The target was the preprotein translocase subunit SecB from Pseudomonadota.

Target sequence: MTDEKLQRAINHLAISDVYLVASEARHGEEFNPKAAHALEGLKVQTMHLARRSEILETDKPDRYLLRIVLGFGVRWISESEVGKDAPQIRAFVEADYVAEYLMDERLEQDAIDAFALQNASYHVWPYWREYLMSQCERLRMPRLILPTKQFPDNQKQ

Starting minibinder, 84 residues: VLKSTLIAEVSEEDSNGNLVVRRVLYREYDEDDEDEGTFSLEDETEDGSTESTYTADELEEALKNDDDPDADWLLEEVRRYRRR

A model of the two together, with the target as the first chain:
């Protein structure tokens, strides 16, 4: 069962690091957030992806390092331009983070996959939330305050 | 046994912060068969949710023809799973 695979991952993974691997934050071509009405009527799209995972062996035989790469993104999209062929991206922020875990036995891939978008995303979310808030200010875009994530905990109930 | 793994979540909110749509992409596969399996895409709106199941080819074609910018995020994830 999926819950059993997720619980195995939870039992054998201990978070050891979270860090930024790559990011990009910019205005769209020719967008000026200071122009009159530039920030009115913007739609916001968000993204959250589990890109990949890898297991690294250490110099100790029963000790592994699991790296999970997660992608996050926000786009501000025009919605006020009726008659355009496609929505216009006014600005975006994207970032890839790594969550690293000490792993005390080699897990199968489906347990890792079940853990990645649920639990690893939960561990990275505060870092992404703070990064996004900082980039909104630097780009002079409206502040986006992402809600705290709440994930089901298999040990509850 | 068939398995379902969450691989991507994207959402859109209007200018007032109201949810327009949340799209959740799952990969569905038989744990005894390591082919690419199928994908389920769940679209949640204020009117409720719908779910569609696709082969990888069907989903990639649907996302290529989708004008919504968040479709390109989902398309990239589908292609990444196919390259593994």
């Amino acid at each position: 069962m999926t819950d059993e695979k997720l619980q195995r991952a939870i039992n054998h993974l201990a978070i050891s690091d979270v860090y930024l691997v790559a990011s990009e934050a910019r205005h769209g071509e020719e967008f000026n957030p200071k122009a009159a009405h530039a920030l009115e009527g913007l739609k916001v799209q968000t993204m959250h992806l589990a890109r990949r995972s890898e297991i690294l062996e250490t110099d100790k035989p029963d000790r592994y390092l699991l790296r999970i790469v997660l992608g996050f993104g926000v786009r501000w999209i025009s919605e006020s331009e009726v008659g355009k062929d496609a929505p216009q991206i006014r600005a975006f922020v994207e970032a890839d983070y790594v969550a690293e875990y000490l792993m005390d036995e080699r897990l199968e891939q489906d347990a890792i996959d079940a853990f990645a978008l649920q639990n690893a995303s939960y561990h990275v979310w505060p870092y992404w939330r703070e990064y996004l808030m900082s980039q909104c200010e630097r780009l002079r875009m409206p502040r986006l305050i992402l809600p705290t994530k709440q994930f089901p905990d298999n040990q509850k109930q | 046994v068939l398995k379902s793994t969450l691989i991507a979540e994207v959402s859109e909110e209007d200018s007032n912060g109201n949810l327009v749509v949340r799209r959740v992409l799952y990969r569905e596969y038989d744990e005894d068969d390591e082919d690419e399996g199928t994908f389920s895409l769940e679209d949640e709106t204020e009117d409720g949710s719908t779910e569609s199941t696709y082969t990888a080819d069907e989903l990639e074609e649907a996302l290529k023809n989708d004008d919504d910018p968040d479709a390109d995020w989902l398309l990239e994830e589908v292609r990444r799973y196919r390259r593994r």

All structures and effects on binding described here were computed predictions, not measurements.

## Design 1: K3E/R27W

Binder Lys3, in the first strand, grazed target Lys5, while binder Arg27 had no lasting contact. Computed against the starting design, K3E/R27W was positive for binding, and both substitutions were kept. Glu3 rested against target Lys5, and Trp27 stayed off the interface. Relief of repulsion between two lysines was a plausible reason, although neither substitution was tested alone.

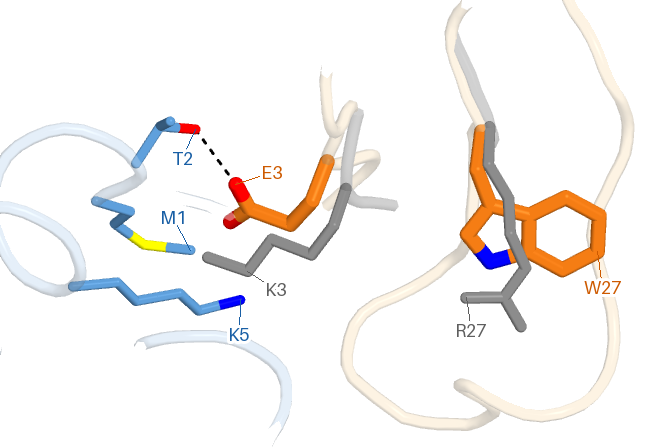
K3E/R27W, with old side chains in gray, new ones in orange, and target Met1, Thr2 and Lys5 in blue. In every panel, a dashed line is a polar contact in that particular model; the text counts only contacts that most of the models share.

## Design 2: E9L/D14Y/D68H/E76T

Binder Glu9 hydrogen-bonded to target His48, and Asp14 brushed target Leu42 and Lys43. Binder Asp68 hydrogen-bonded to target Gln45, while Glu76 formed a salt bridge with target Arg51. The substitutions were predicted to weaken affinity and were dropped. The binder shifted, with Leu9 against target Met47 and Leu49 and the Tyr14 backbone paired with target Val44. Its His68 and Thr76 found no partners. Lost polar contacts and altered strand pairing probably both contributed.

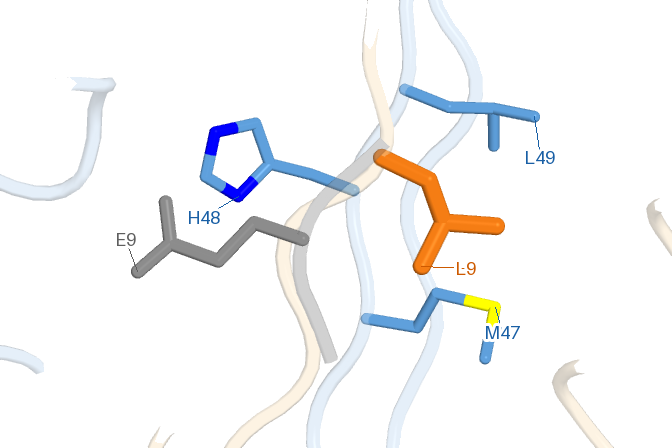
E9L with target Met47, His48 and Leu49.

## Design 3: S11T/S49V

Binder Ser11 held target Thr46 through backbone pairing and a further hydrogen bond, whereas binder Ser49 lay outside the interface. Compared with the best design so far, S11T/S49V produced equivalent predicted binding and was not adopted. Thr11 bonded just as serine had, presumably because it preserved the hydroxyl, and Val49 did not engage the target.

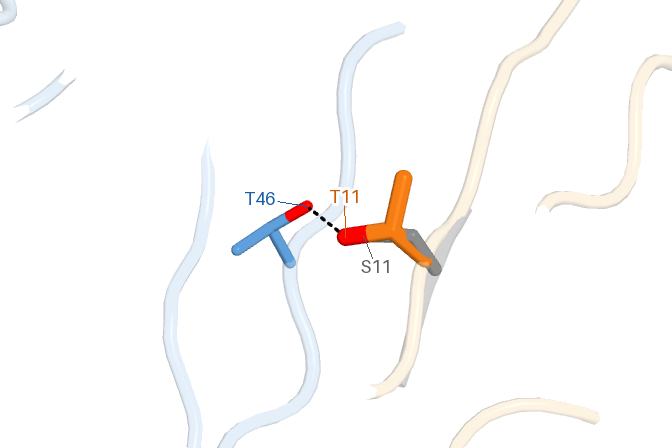
S11T with target Thr46.

## Design 4: T5I/E9N/S11T/D14V

Binder Thr5 lay against target Asp113, Glu9 and Ser11 paired with target His48 and Thr46, and Asp14 skimmed target Leu42 and Lys43. The computed outcome was strongly negative for binding, and the set was discarded. The binder could no longer be placed reliably, so no contacts could explain the loss. S11T, tolerated earlier, seemed the least likely cause.

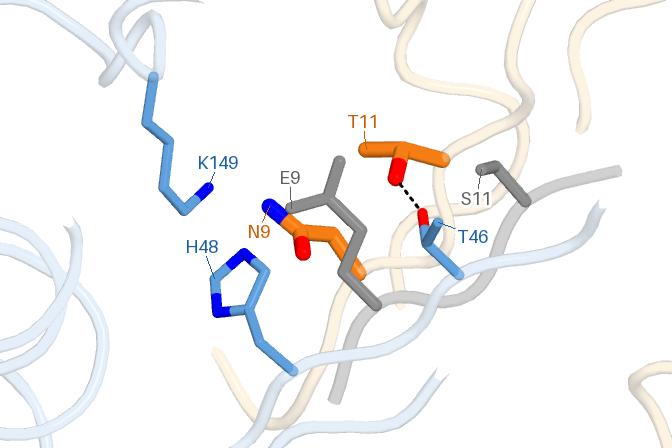
E9N/S11T with target Thr46, His48 and Lys149.

## Design 5: W73Y/R80W

In the binder's second helix, Trp73 covered target Gln45, Thr46, Met47 and Arg75 and hydrogen-bonded to Glu94. Binder Arg80 bonded to the target backbone at Ala50 and Arg51. W73Y/R80W greatly weakened predicted affinity and was rejected. In a shifted complex, Tyr73 touched target Met47 and bonded to Arg75 and Glu94, while Trp80 met target Arg52. A smaller ring at one position or added bulk at the other may have unseated the helix.

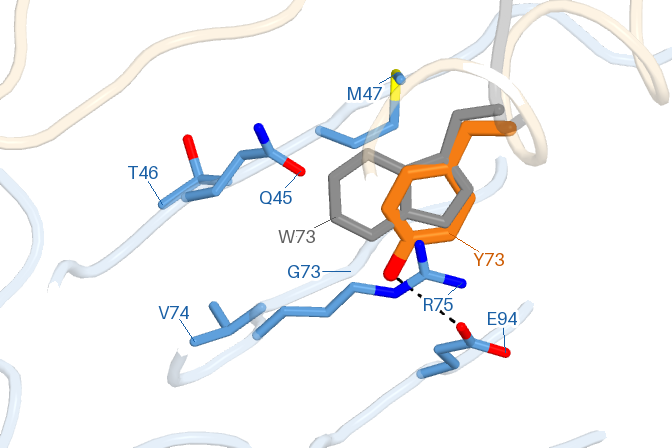
W73Y with target Gln45, Thr46, Met47, Arg75 and Glu94.

## Design 6: R80V

Besides bonding to the target backbone, binder Arg80 pressed against target Arg51, bringing two positive charges together. Compared with the best design so far, R80V produced tighter predicted binding and was carried forward. Val80 scarcely reached Arg51, but binder Glu77 gained a hydrogen bond to the backbone of target Ala50, and binder Arg84 a salt bridge with target Asp113. Removing the like charge probably outweighed the lost bonds.

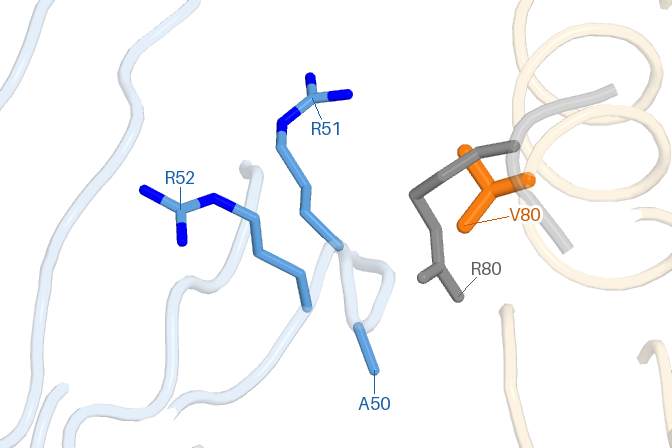
R80V with target Ala50, Arg51 and Arg52.

## Design 7: E51L/E77D

Binder Glu51 lightly touched target Lys156, while Glu77 lay against target Leu49 and bonded to the Ala50 backbone. Computed against the best design so far, the pair was negative for binding and was dropped. Leu51 had no stable contact. Asp77 still met target Leu49 but lost the hydrogen bond, and binder Ser11 lost one to target Thr46. Aspartate's shorter reach or lower helix propensity may have mattered, though an effect of E51L could not be excluded.

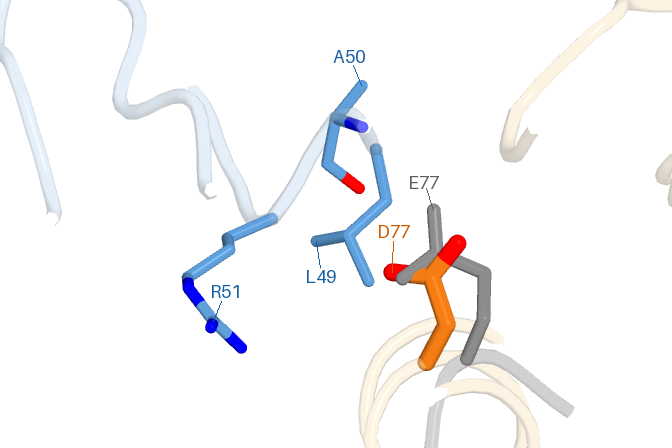
E77D with target Leu49, Ala50 and Arg51.

## Design 8: E34Y

Glu34 sat in a binder loop without a regular partner on the target. E34Y was predicted to improve affinity and was kept. Tyr34 settled against Gln109, Asp110 and Asp113 on a target helix and hydrogen-bonded to Asp113. A neutral ring carrying a hydrogen-bond donor likely suited this acidic patch better than another carboxylate did.

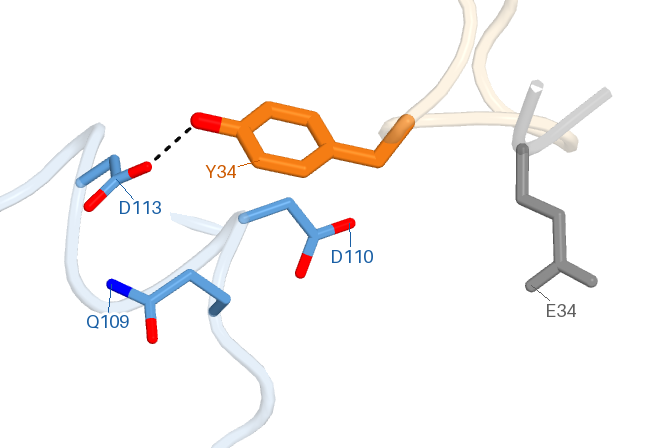
E34Y with target Gln109, Asp110 and Asp113, the old binder superimposed on the new pose.

## Design 9: S11T/E12S/Y34K/D72W

Binder Ser11 and Tyr34 hydrogen-bonded to target Thr46 and Asp113, and binder Glu12 and Asp72 formed salt bridges with target Lys43 and Arg75. Replacing all four produced far looser predicted binding than the best design so far, and none was retained. No dependable arrangement of the complex emerged. Removing the tyrosine ring and both acidic partners at once may have been too costly, but their effects could not be separated.

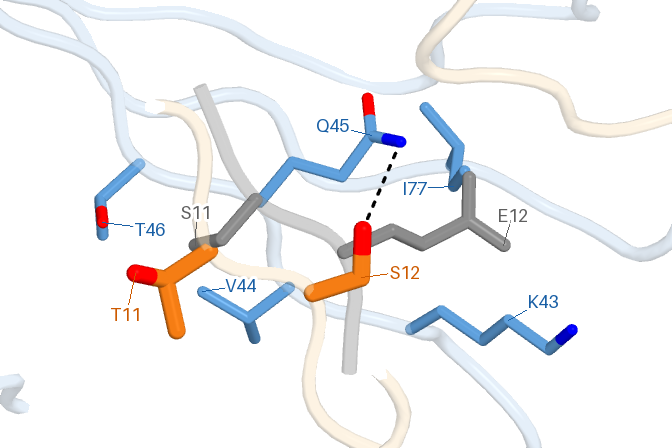
S11T/E12S with target Lys43, Val44, Gln45 and Thr46.

## Design 10: E12T/W73L

Binder Glu12 engaged target Lys43 and Gln45, and Trp73 spanned the target sheet around Met47, Arg75 and Glu94. The computed outcome of E12T/W73L was flat for binding, so the best design so far stood. Thr12 kept a hydrogen bond to target Gln45, and Leu73 packed against target Met47 and Arg75. The salt bridge and indole hydrogen bond appeared dispensable, perhaps offset by new packing from binder Leu6 and Val10.

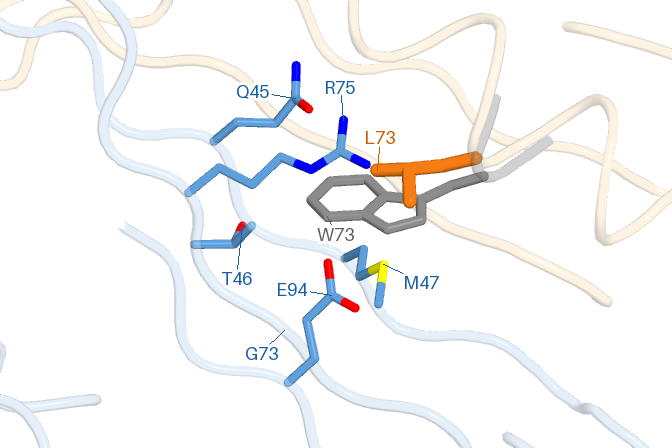
W73L with target Gln45, Thr46, Met47, Arg75 and Glu94.

## Design 11: E3S

Binder Glu3 now hydrogen-bonded to the backbone of target Met1 and Thr2. E3S left predicted affinity essentially as it was and was not taken up. Ser3 only brushed target Lys5, suggesting that the terminal bonds were worth little. The gain in design 1 may therefore have come from removing lysine, or from R27W.

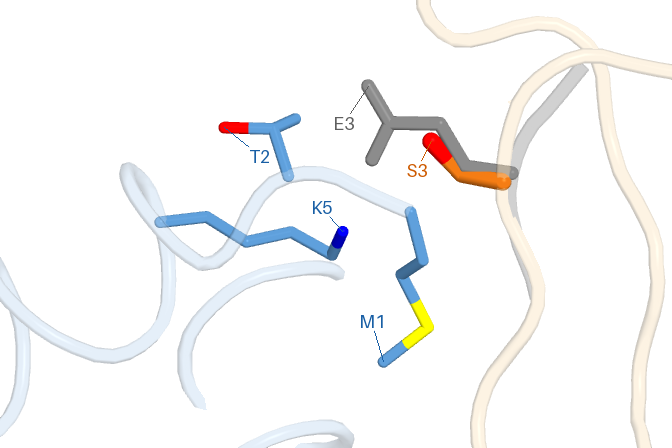
E3S with target Met1, Thr2 and Lys5.

## Design 12: T5V/L6Q/E13T/E77A

Binder Thr5 touched target Asp113, and Leu6 touched target Leu117 and Pro152. Binder Glu13 paired with target Val44, while Glu77 by now only grazed target Leu49 and Ala50. Compared with the best design so far, the set produced equivalent modelled binding and was set aside. Val5 met target Lys5 and Ala114, Gln6 stayed on target Leu117, and Ala77 remained marginal. Thr13 preserved the backbone pairing, which presumably depended little on its side chain.

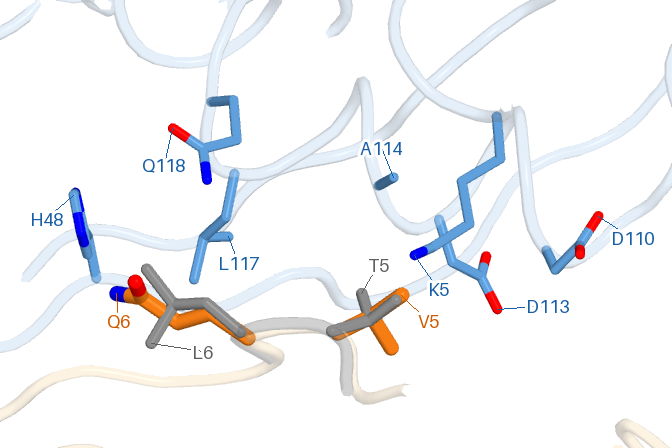
T5V/L6Q with target Lys5, Asp113, Ala114 and Leu117.

## Design 13: E12L

Binder Glu12 made a salt bridge with target Lys43 and a hydrogen bond to Gln45. Computed against the best design so far, E12L was flat for binding and was not kept. Leu12 lost both polar interactions but still lay along target Lys43. As with threonine, packing seemed sufficient, perhaps because such ion pairs barely repay the cost of shedding water.

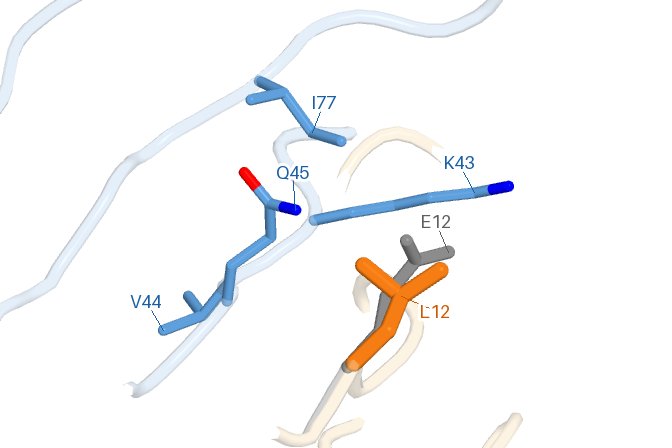
E12L with target Lys43, Val44, Gln45 and Ile77.

## Design 14: Y34R

Binder Tyr34 rested on target Gln109, Asp110 and Asp113, hydrogen-bonding to the last. Y34R was predicted to weaken affinity, and tyrosine stayed. Arg34 formed salt bridges with both aspartates but did not reproduce the ring's packing. The patch apparently rewarded a fitted aromatic surface more than complementary charge.

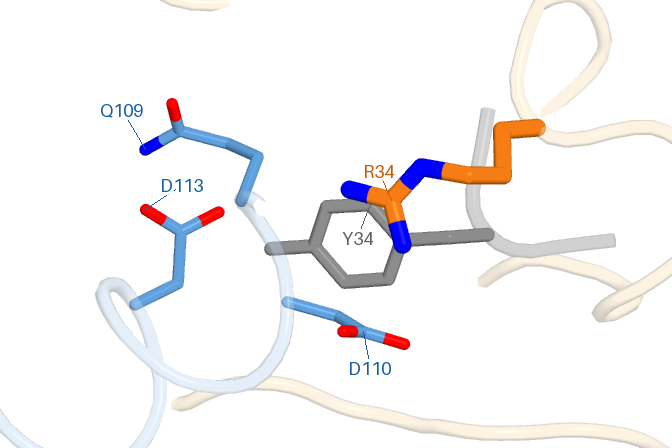
Y34R with target Gln109, Asp110 and Asp113.

## Design 15: E77S

Binder Glu77 made only glancing contact with target Leu49 and Ala50. Compared with the best design so far, E77S produced equivalent predicted binding and was not adopted. Ser77 still skimmed target Leu49. With serine and alanine both tolerated, shortening this side chain seemed an incomplete explanation for design 7.

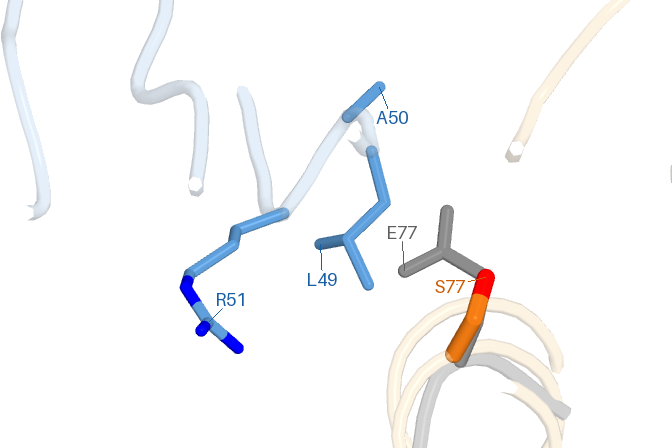
E77S with target Leu49, Ala50 and Arg51.

## Design 16: W73F

Binder Trp73 lay across target Gln45, Thr46, Met47, Gly73 and Arg75 and bonded to Glu94. The computed outcome of W73F was negative for binding, so tryptophan remained. Phe73 touched target Met47, Leu49, Arg75 and Glu94 without hydrogen bonding, and binder Ser11 and Ser15 lost contacts with target Thr46 and Gly41. Because leucine had been tolerated alongside E12T, neither size nor the missing bond sufficed as an explanation. The tyrosine design had lost those same serine contacts, hinting that a six-membered ring here disturbed the binder's seating.

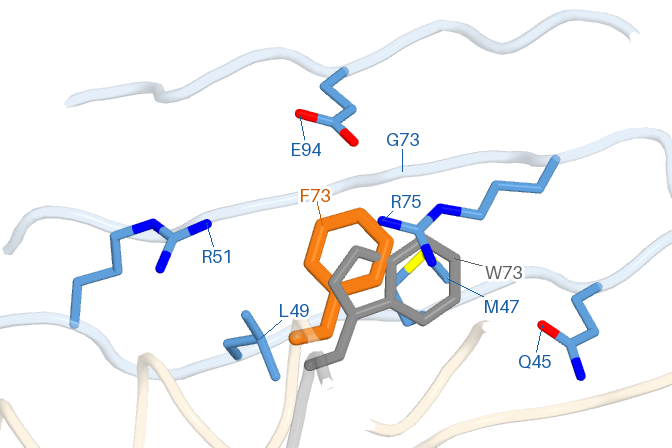
W73F with target Gln45, Met47, Leu49, Arg75 and Glu94.

## Design 17: S4L/I7L/D70L/V80D

Binder Ile7 paired with the backbone of target Ala50. Binder Ser4 lightly touched target Thr2, as Asp70 did target Gln45 and Arg75, and Val80 target Arg51. The substitutions were predicted to improve affinity and were all kept. Leu4 reached target Lys156, Leu7 preserved the pairing, Leu70 packed against target Gln45, and Asp80 formed a salt bridge with target Arg51. That bridge fitted the charge argument from R80V, but the new packing could equally have supplied the gain.

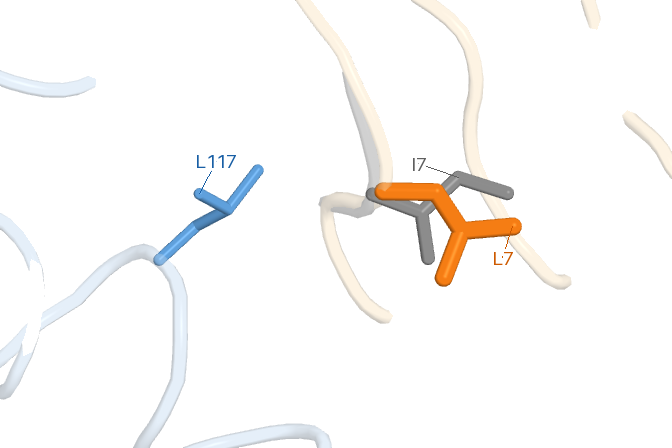
I7L with target Leu117.

## What the predictions favored

Design 17 was the best overall, with far better predicted binding than the start. It carried K3E/S4L/I7L/R27W/E34Y/D70L/R80D.

Final sequence: VLELTLLAEVSEEDSNGNLVVRRVLYWEYDEDDYDEGTFSLEDETEDGSTESTYTADELEEALKNDDDPLADWLLEEVRDYRRR

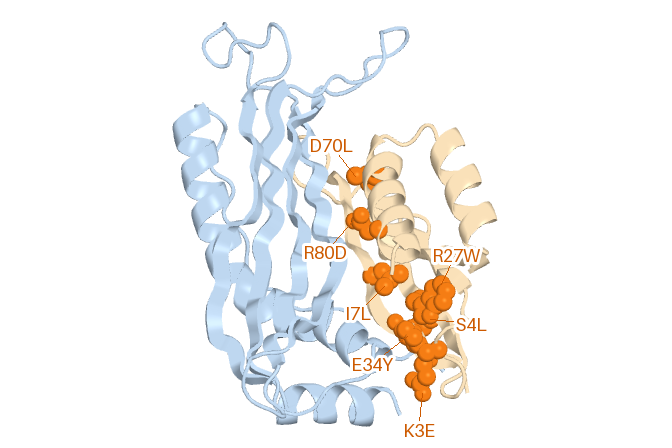
The final complex, with the target in pale blue, the binder in pale orange and side chains differing from the start as orange spheres.

The predictions favored a binder whose first strand paired, through positions 7, 9, 11 and 13, with the backbone of target Ala50, His48, Thr46 and Val44. Side chains at binder positions 3, 12 and 13 could vary, and threonine could replace Ser11. Both designs that replaced Glu9 fared worse, although each carried other substitutions.

On the binder's second helix, the favored arrangement put Trp73 over target Met47 and Arg75, with leucine a possible alternative, and Leu70 against target Gln45. Acidic residues at binder positions 72, 76 and 80 faced target Arg75 and Arg51. The clearest single gains came from removing binder Arg80 and from placing Tyr34 against the target's acidic helix.

The predictions disfavored arginine at binder positions 34 and 80, phenylalanine and possibly tyrosine at 73, and combinations that shifted the strand pairing or removed several polar contacts at once.